Side-chain replacements in a minibinder against UPF0102 protein Gbem_3424

The target is the bacterial UPF0102 protein Gbem_3424: MPDKSSNSSLGGIGESIAVTFLKGQGFKIVECNFRSVCGEIDIIARDGRALVFVEVKCRKNYNYGVPQLAVTPFKQRQISKAALVWLSKKKLFDAEARFDVVAIVLREHELPVIEHIRNAFELAY

The starting design is a minibinder of 67 residues: MEKNFKKMSEEELIKDGKKFSKELVEEFKKEGLDLDEKYARVLWKLILYMAFRASGKKNYRKKVEKL

Predicted structure:
Amino acid sequence: MPDKSSNSSLGGIGESIAVTFLKGQGFKIVECNFRSVCGEIDIIARDGRALVFVEVKCRKNYNYGVPQLAVTPFKQRQISKAALVWLSKKKLFDAEARFDVVAIVLREHELPVIEHIRNAFELAY
Amino acid sequence: MEKNFKKMSEEELIKDGKKFSKELVEEFKKEGLDLDEKYARVLWKLILYMAFRASGKKNYRKKVEKL
């Protein structure tokens, strides 16, 4: 059994939780951890016909209050560019697309708190 | 310094989207991704669809298709 205290990759843990959560919501996972020269996307999924570009925010509780759920303007622009690269490479130029956030707060000895923010931001540039 | 697409006219959306698409194509070239003119034009239209949707404007599909 791997050492449970070995939580060095908070981002990786958050992404795994988000994937499981999205699958449970009926999303189909298309690709994880897409990287381009223009930016990165944590999860690309389908919600019916829509392509959903998901930013995952994962934080441990609690000495700092409620975590910021908003994606900064800079990050919005990075994600927007990466999404446009991905759509262009796949030639999905007529796609219905949106940007979501899955925010996760890890809690000691309790299930994580998950908030799914649909249409968290619009295309940014 | 965020754009507010809901406060932009159709003309502003088209012009600003064109500026952004040109900048993105140049960024692609610097990183070794050389989009030809066909794909650059389609990228512009994709940007416009998303920006018009974000603006709440109506009938943008026809306008974008004709560009």
């Amino acid at each position: 059994m791997p050492d449970k205290s070995s939580n060095s990759s908070l981002g990786g843990i958050g992404e795994s939780i988000a994937v499981t959560f999205l699958k449970g919501q009926g999303f189909k996972i298309v690709e994880c951890n897409f990287r381009s020269v223009c930016g990165e996307i944590d999860i690309i999924a389908r919600d019916g016909r829509a392509l959903v570009f998901v930013e995952v925010k994962c934080r441990k509780n609690y000495n700092y209050g409620v975590p910021q759920l908003a994606v900064t303007p800079f990050k919005q622009r990075q994600i927007s560019k990466a999404a446009l690269v991905w759509l262009s490479k796949k030639k999905l130029f007529d796609a219905e697309a949106r940007f979501d956030v899955v925010a996760i707060v890890l809690r000691e000895h309790e299930l994580p708190v998950i908030e799914h923010i649909r249409n968290a931001f619009e295309l940014a540039y | 310094m965020e754009k507010n697409f809901k406060k932009m006219s159709e003309e502003e959306l088209i012009k600003d989207g064109k500026k952004f698409s040109k900048e993105l194509v140049e960024e692609f070239k610097k990183e070794g991704l050389d989009l030809d003119e066909k794909y650059a034009r389609v990228l512009w239209k994709l940007i416009l669809y998303m920006a018009f949707r974000a603006s709440g404007k109506k009938n943008y599909r026809k306008k974008v298709e004709k560009l």

The site on the target includes a helical face bearing Lys81, Leu84, Val85, Leu87, Ser88 and Lys89, strand residues Ala97 to Phe99, and loops carrying Val37, Lys91, Phe93, Glu122, Leu123 and Tyr125. However plausible, all structures and binding effects described here are computed, not measured. Each variant is built on the best design so far, called the reference, and compared with it.

Tyr49→Arg is expected to give a far stronger binder and becomes the reference. The starting design has no reliable placement on the target, whereas Arg49, in the binder's second helix, hydrogen-bonds to the backbone of target Phe93. Its long, flexible hydrogen-bond donor probably helps anchor the helix.

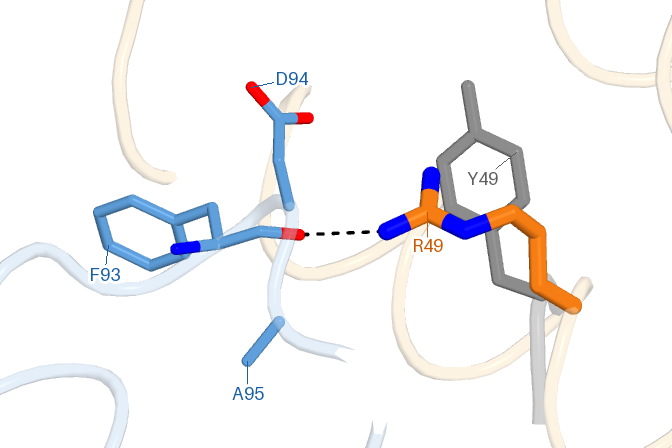
Tyr49→Arg beside target Phe93, Asp94 and Ala95, with the old side chain gray, the new one orange and target residues blue. Only one of the repeated predictions is pictured each time, with dashes for its possible hydrogen bonds; the description keeps to bonds found in a majority of the models.

Phe28→Leu + Tyr39→Trp + Arg49→Tyr comes out far behind in the prediction. Leu28 still meets target Val85 and Ser88, and Trp39 still meets target Lys91 and Phe93, but Tyr49 finds no lasting partner. Losing the arginine's hydrogen bond is the likeliest cause.

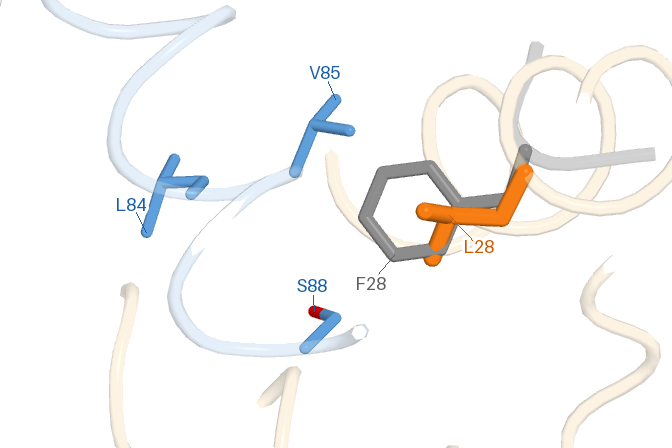
Phe28→Leu beside target Leu84, Val85 and Ser88.

Glu2→Gly + Leu35→Val is strongly disfavored by the calculation. Of these loop positions, the first loses its contact with target Pro73, while the second has no steady partner before or after. Binder Arg53 also trades its salt bridge to target Glu122 for one to Glu96. The effects of the two replacements cannot be separated.

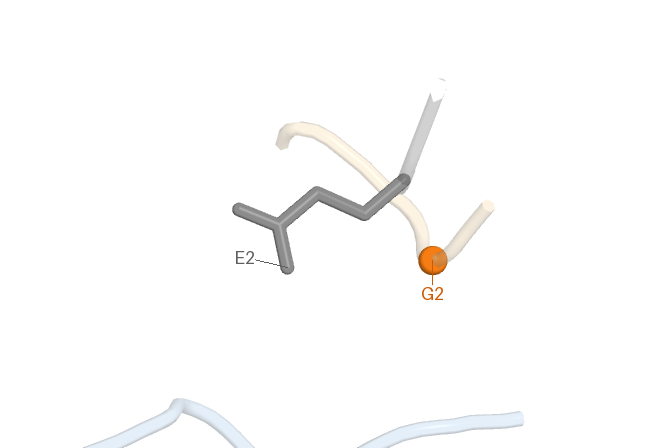
Glu2→Gly, with the old binder laid onto the new pose.

Leu46→Met is expected to make a weaker binder. In the second helix, Leu46 rests against target Leu84, Leu87 and Phe93; methionine loses Leu84, and binder Leu43 parts from target Phe93. Branched leucine seems to fill this hydrophobic patch better than a flexible, linear chain.

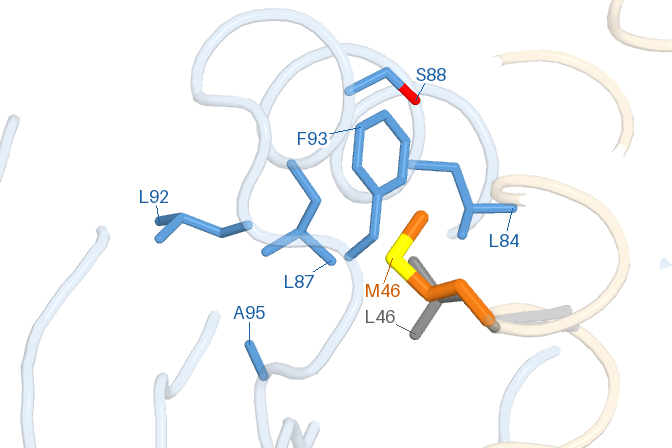
Leu46→Met among target Leu84, Leu87 and Phe93.

The calculation strongly disfavors Phe20→Trp + Leu33→Glu. In the first helix, the larger ring leaves target Lys81 and reaches Leu123 and Ala124. Loop residue 33 exchanges packing against target Ser88 and Lys89 for a salt bridge to Lys89. Binder Leu24, Leu43 and Ile47 each lose a contact, suggesting a disturbed hydrophobic fit.

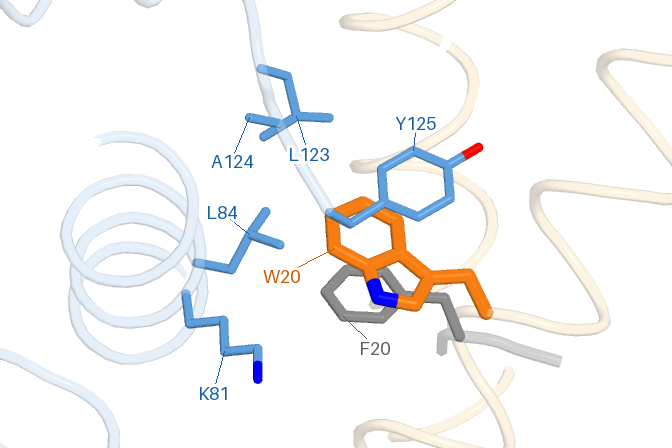
Phe20→Trp near target Lys81, Leu84, Leu123 and Tyr125.

Asp16→Tyr + Ala51→Leu + Ala54→Glu falls far behind in the prediction, with no dependable pose. In the reference, Asp16 and Ala51 only graze the target around Tyr125, and Ala54 sits against target Glu122. Added bulk may crowd this edge, and Glu54 may repel the target glutamate.

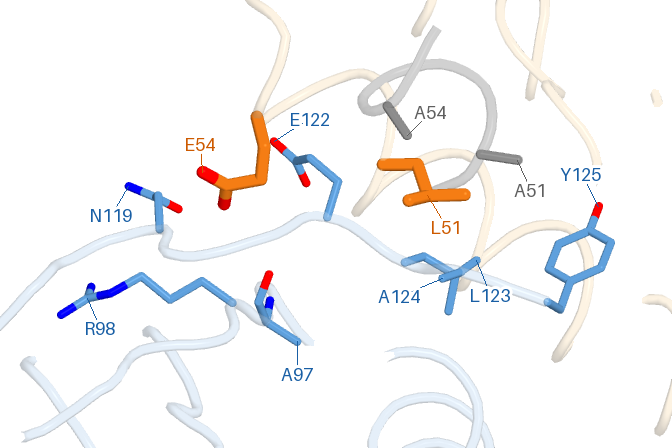
Ala54→Glu and Ala51→Leu, laid onto the earlier pose, near target Glu122, Leu123 and Tyr125.

With Met50→Asp, the design is expected to be a much weaker binder. Met50 extends from the second helix onto target Phe99 and Leu123, whereas the variant cannot be placed with confidence. Burying a short, charged side chain against these nonpolar residues is probably costly.

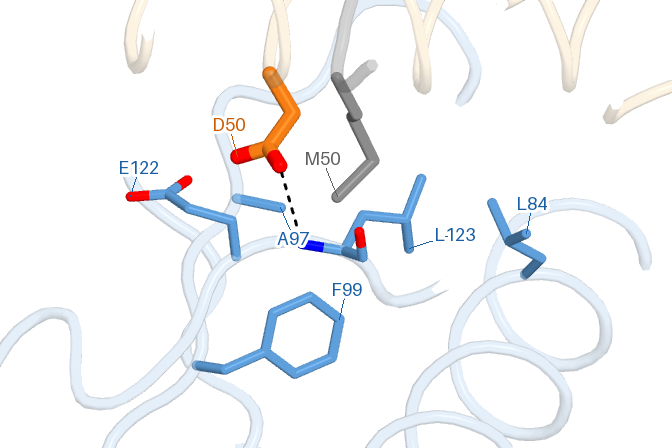
Met50→Asp near target Phe99 and Leu123.

Glu27→Ile + Ile47→Trp is heavily disfavored by the calculation and also lacks a reliable pose. In the reference, Glu27 touches target Cys38, and Ile47 fits against target Leu84 and Tyr125. Tryptophan may be too large for that space, although neither replacement is tested alone.

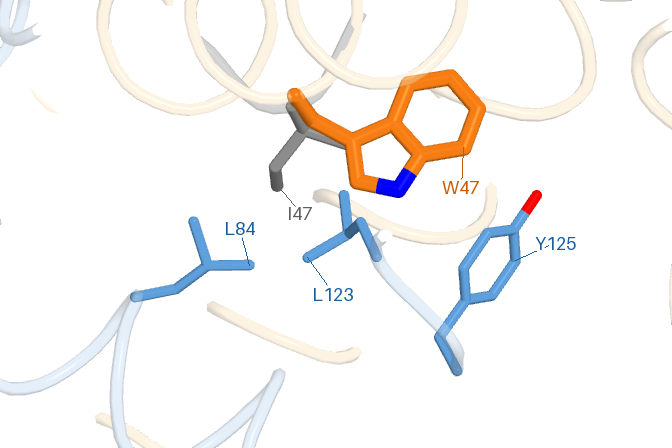
Ile47→Trp near target Leu84, Leu123 and Tyr125.

Glu31→Met + Tyr39→Gly comes out far ahead in the prediction, and both replacements are carried forward. In the first helix, Met31 lies against target Val37 and Val85, giving up the glutamate's hydrogen bond to the Val37 backbone and salt bridge to Lys89. In the second, Gly39 only brushes target Phe93, where tyrosine covered both Lys91 and Phe93. Methionine suits the valines, but the contacts do not readily explain so large a gain.

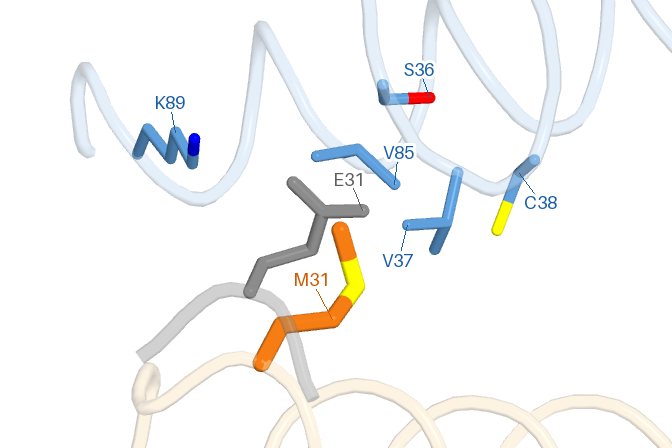
Glu31→Met beside target Val37, Val85 and Lys89.

Asp16→Glu + Leu24→Phe + Asp34→Glu yields a much weaker predicted binder, in a different pose. Residue 24 keeps target Leu84 but exchanges Lys81 for Tyr125. Glu16 has no stable contact, and Glu34 just reaches target Ser88. The bulkier ring may force the first helix to sit differently.

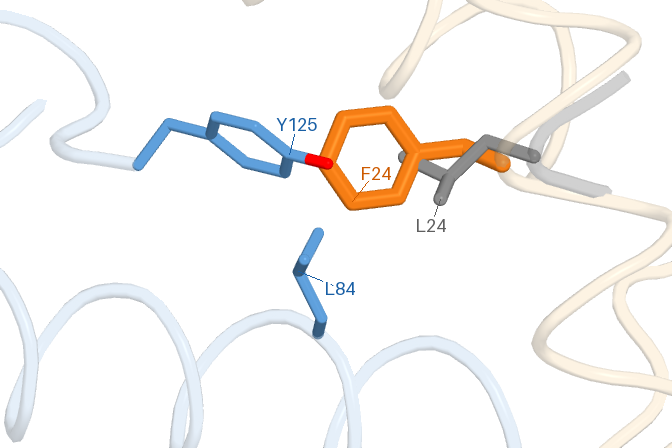
Leu24→Phe near target Leu84 and Tyr125, with the old binder laid onto the new pose.

Glu2→Leu alone is strongly disfavored by the calculation. The residue moves from target Pro73 to Tyr125, binder Lys3 loses that tyrosine, and binder Phe20 loses target Lys81 and Leu84. A hydrophobic residue in this terminal loop appears to compete for the tyrosine and unsettle the first helix.

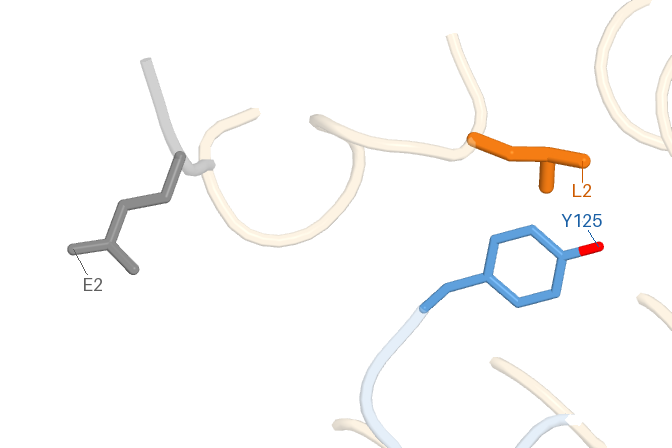
Glu2→Leu beside target Tyr125, with the old binder laid onto the new pose.

The prediction puts Glu2→Leu + Gly39→Asp + Arg53→Lys far behind. Asp39 gains a salt bridge to target Lys91, but Leu2 again moves to target Tyr125. Lys53 makes only glancing contacts where arginine bonded to the backbone of target Ala97 and paired with Glu122. Since Leu2 is costly alone, the other effects are obscured.

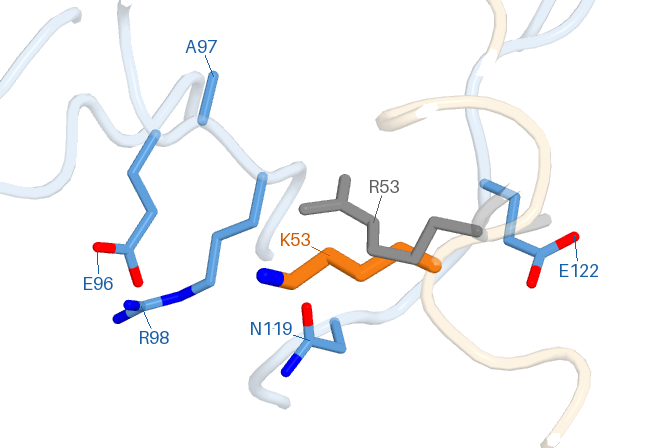
Arg53→Lys near target Glu96, Ala97 and Glu122.

Glu2→Leu + Val42→Lys is expected to be a far weaker binder. Residue 42 lies against target Phe93 with either side chain. Leu2 occupies target Tyr125 while binder Lys3 and Phe5 lose it, so the terminal loop is again the probable cause.

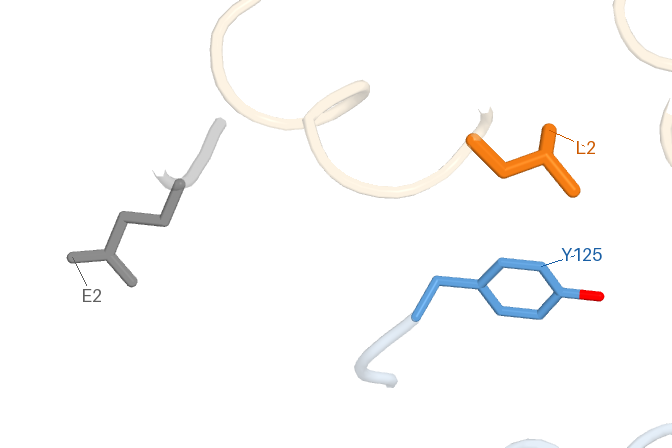
Glu2→Leu and target Tyr125, with the old binder superimposed on the new pose.

Phe28→Trp + Met31→Asp trails far behind in the prediction. Trp28 adds target Leu84 to the existing Val85 and Ser88 contacts, while Asp31 keeps target Val37 but loses Val85. An oversized ring, a short carboxylate beside valines, or both could be responsible.

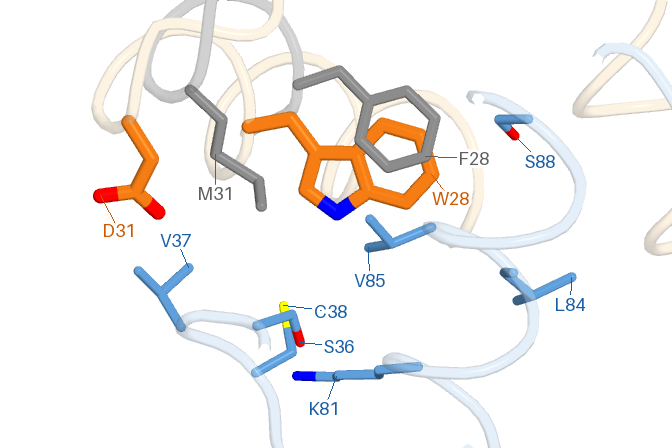
Phe28→Trp and Met31→Asp near target Val37, Leu84, Val85 and Ser88.

The calculation heavily disfavors Glu2→Leu + Arg53→Lys. Leu2 again takes target Tyr125, and Lys53 pairs with target Glu96 instead of holding Ala97 and Glu122. The pose shifts, and binder Phe20 loses target Lys81, Leu84 and Tyr125. The lysine's own share remains uncertain.

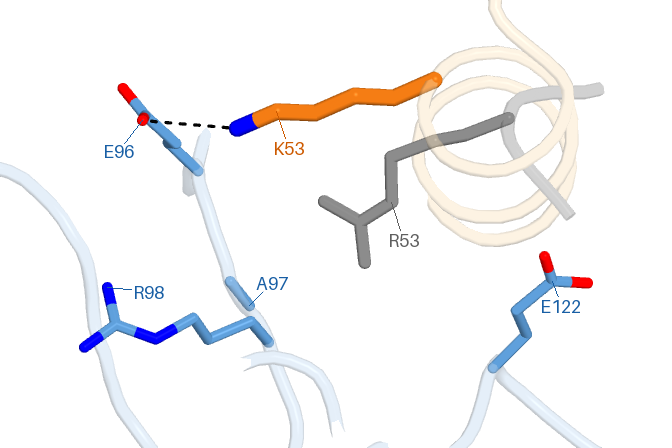
Arg53→Lys beside target Glu96, Ala97, Arg98 and Glu122.

Met31→Glu + Gly39→Asp + Val42→Lys is favored by the calculation and becomes the reference. Glu31 regains its hydrogen bond to the backbone of target Val37 and its salt bridge to Lys89, while still touching Val85. Asp39 pairs with target Lys91, and both it and Lys42 lie against target Phe93. Complementing the target's lysines plausibly helps, though no single replacement can be credited. Asp39 and Lys42 previously appeared only alongside Leu2, which may have masked any benefit.

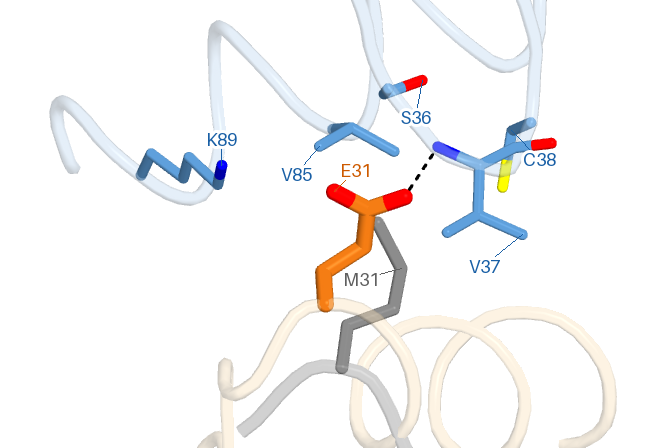
Met31→Glu beside target Ser36, Val37, Val85 and Lys89.

Lys3→Ser + Leu33→Tyr + Lys42→Val comes out behind in the prediction. Tyr33 adds a hydrogen bond to the backbone of target Ser88, and Val42 keeps target Phe93. However, Ser3 loses target Tyr125, and binder Leu35 and Leu46 lose target Ser88 and Phe93, respectively. The lost packing may outweigh the new bond.

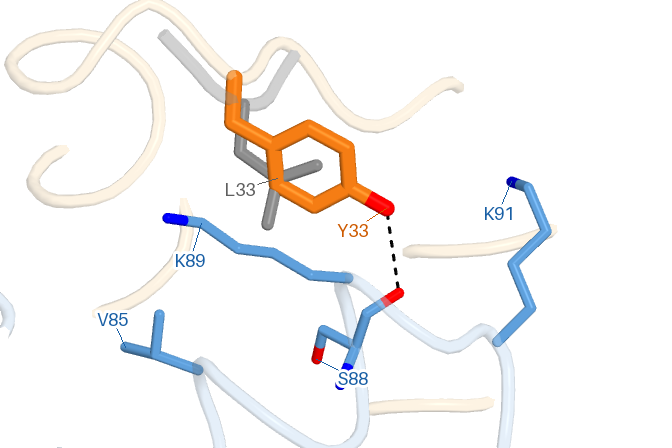
Leu33→Tyr beside target Ser88 and Lys89.

Glu31→Ser is about level with the reference in the prediction and is not kept. Serine still touches target Val37 but makes neither the backbone hydrogen bond nor the salt bridge to Lys89. Those bonds apparently add little net benefit, perhaps because water competes for them.

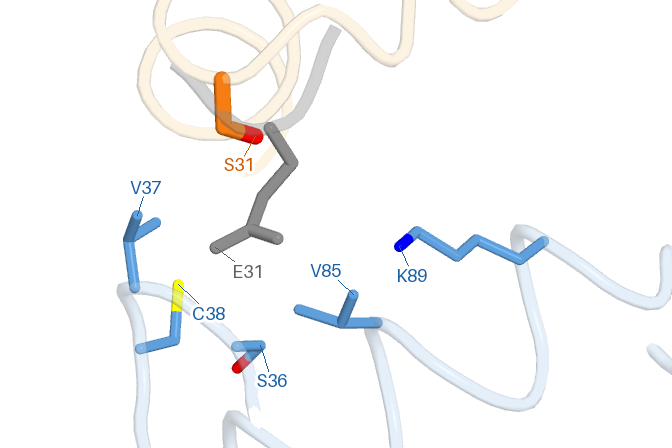
Glu31→Ser near target Val37, Val85 and Lys89.

The best design overall differs from the start by Tyr39→Asp + Val42→Lys + Tyr49→Arg. It has a confidently modelled interface and is expected to be a far stronger binder than the starting design: MEKNFKKMSEEELIKDGKKFSKELVEEFKKEGLDLDEKDARKLWKLILRMAFRASGKKNYRKKVEKL

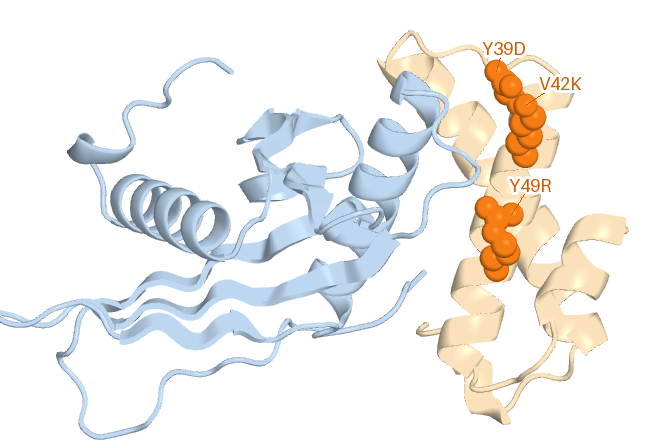
The final complex, with the target pale blue, the binder pale orange and side chains that differ from the start as orange spheres.

Against this target, the predictions favor a closely fitted hydrophobic core on two helices. Binder Phe20, Leu24 and Phe28 cover the target helix from Lys81 to Ser88. Binder Leu43, Leu46, Ile47 and Met50 cover target Leu84, Leu87, Phe93, Phe99, Leu123 and Tyr125. Single replacements support leucine at 46 and a nonpolar chain at 50. Every variant that puts a larger aromatic ring into this core is disfavored, though each carries other changes too.

Around the core, the predictions most clearly favor arginine at 49, reaching the backbone of target Phe93. Support for Arg53 and a small residue at 54 near target Glu122, for Asp39 near target Lys91, and for Lys42 comes only from combined replacements. Position 31 accepts serine about as well as glutamate. Position 2 is best left as glutamate among the residues tried, and leucine there is to be avoided, as it appears to displace other binder contacts at target Tyr125.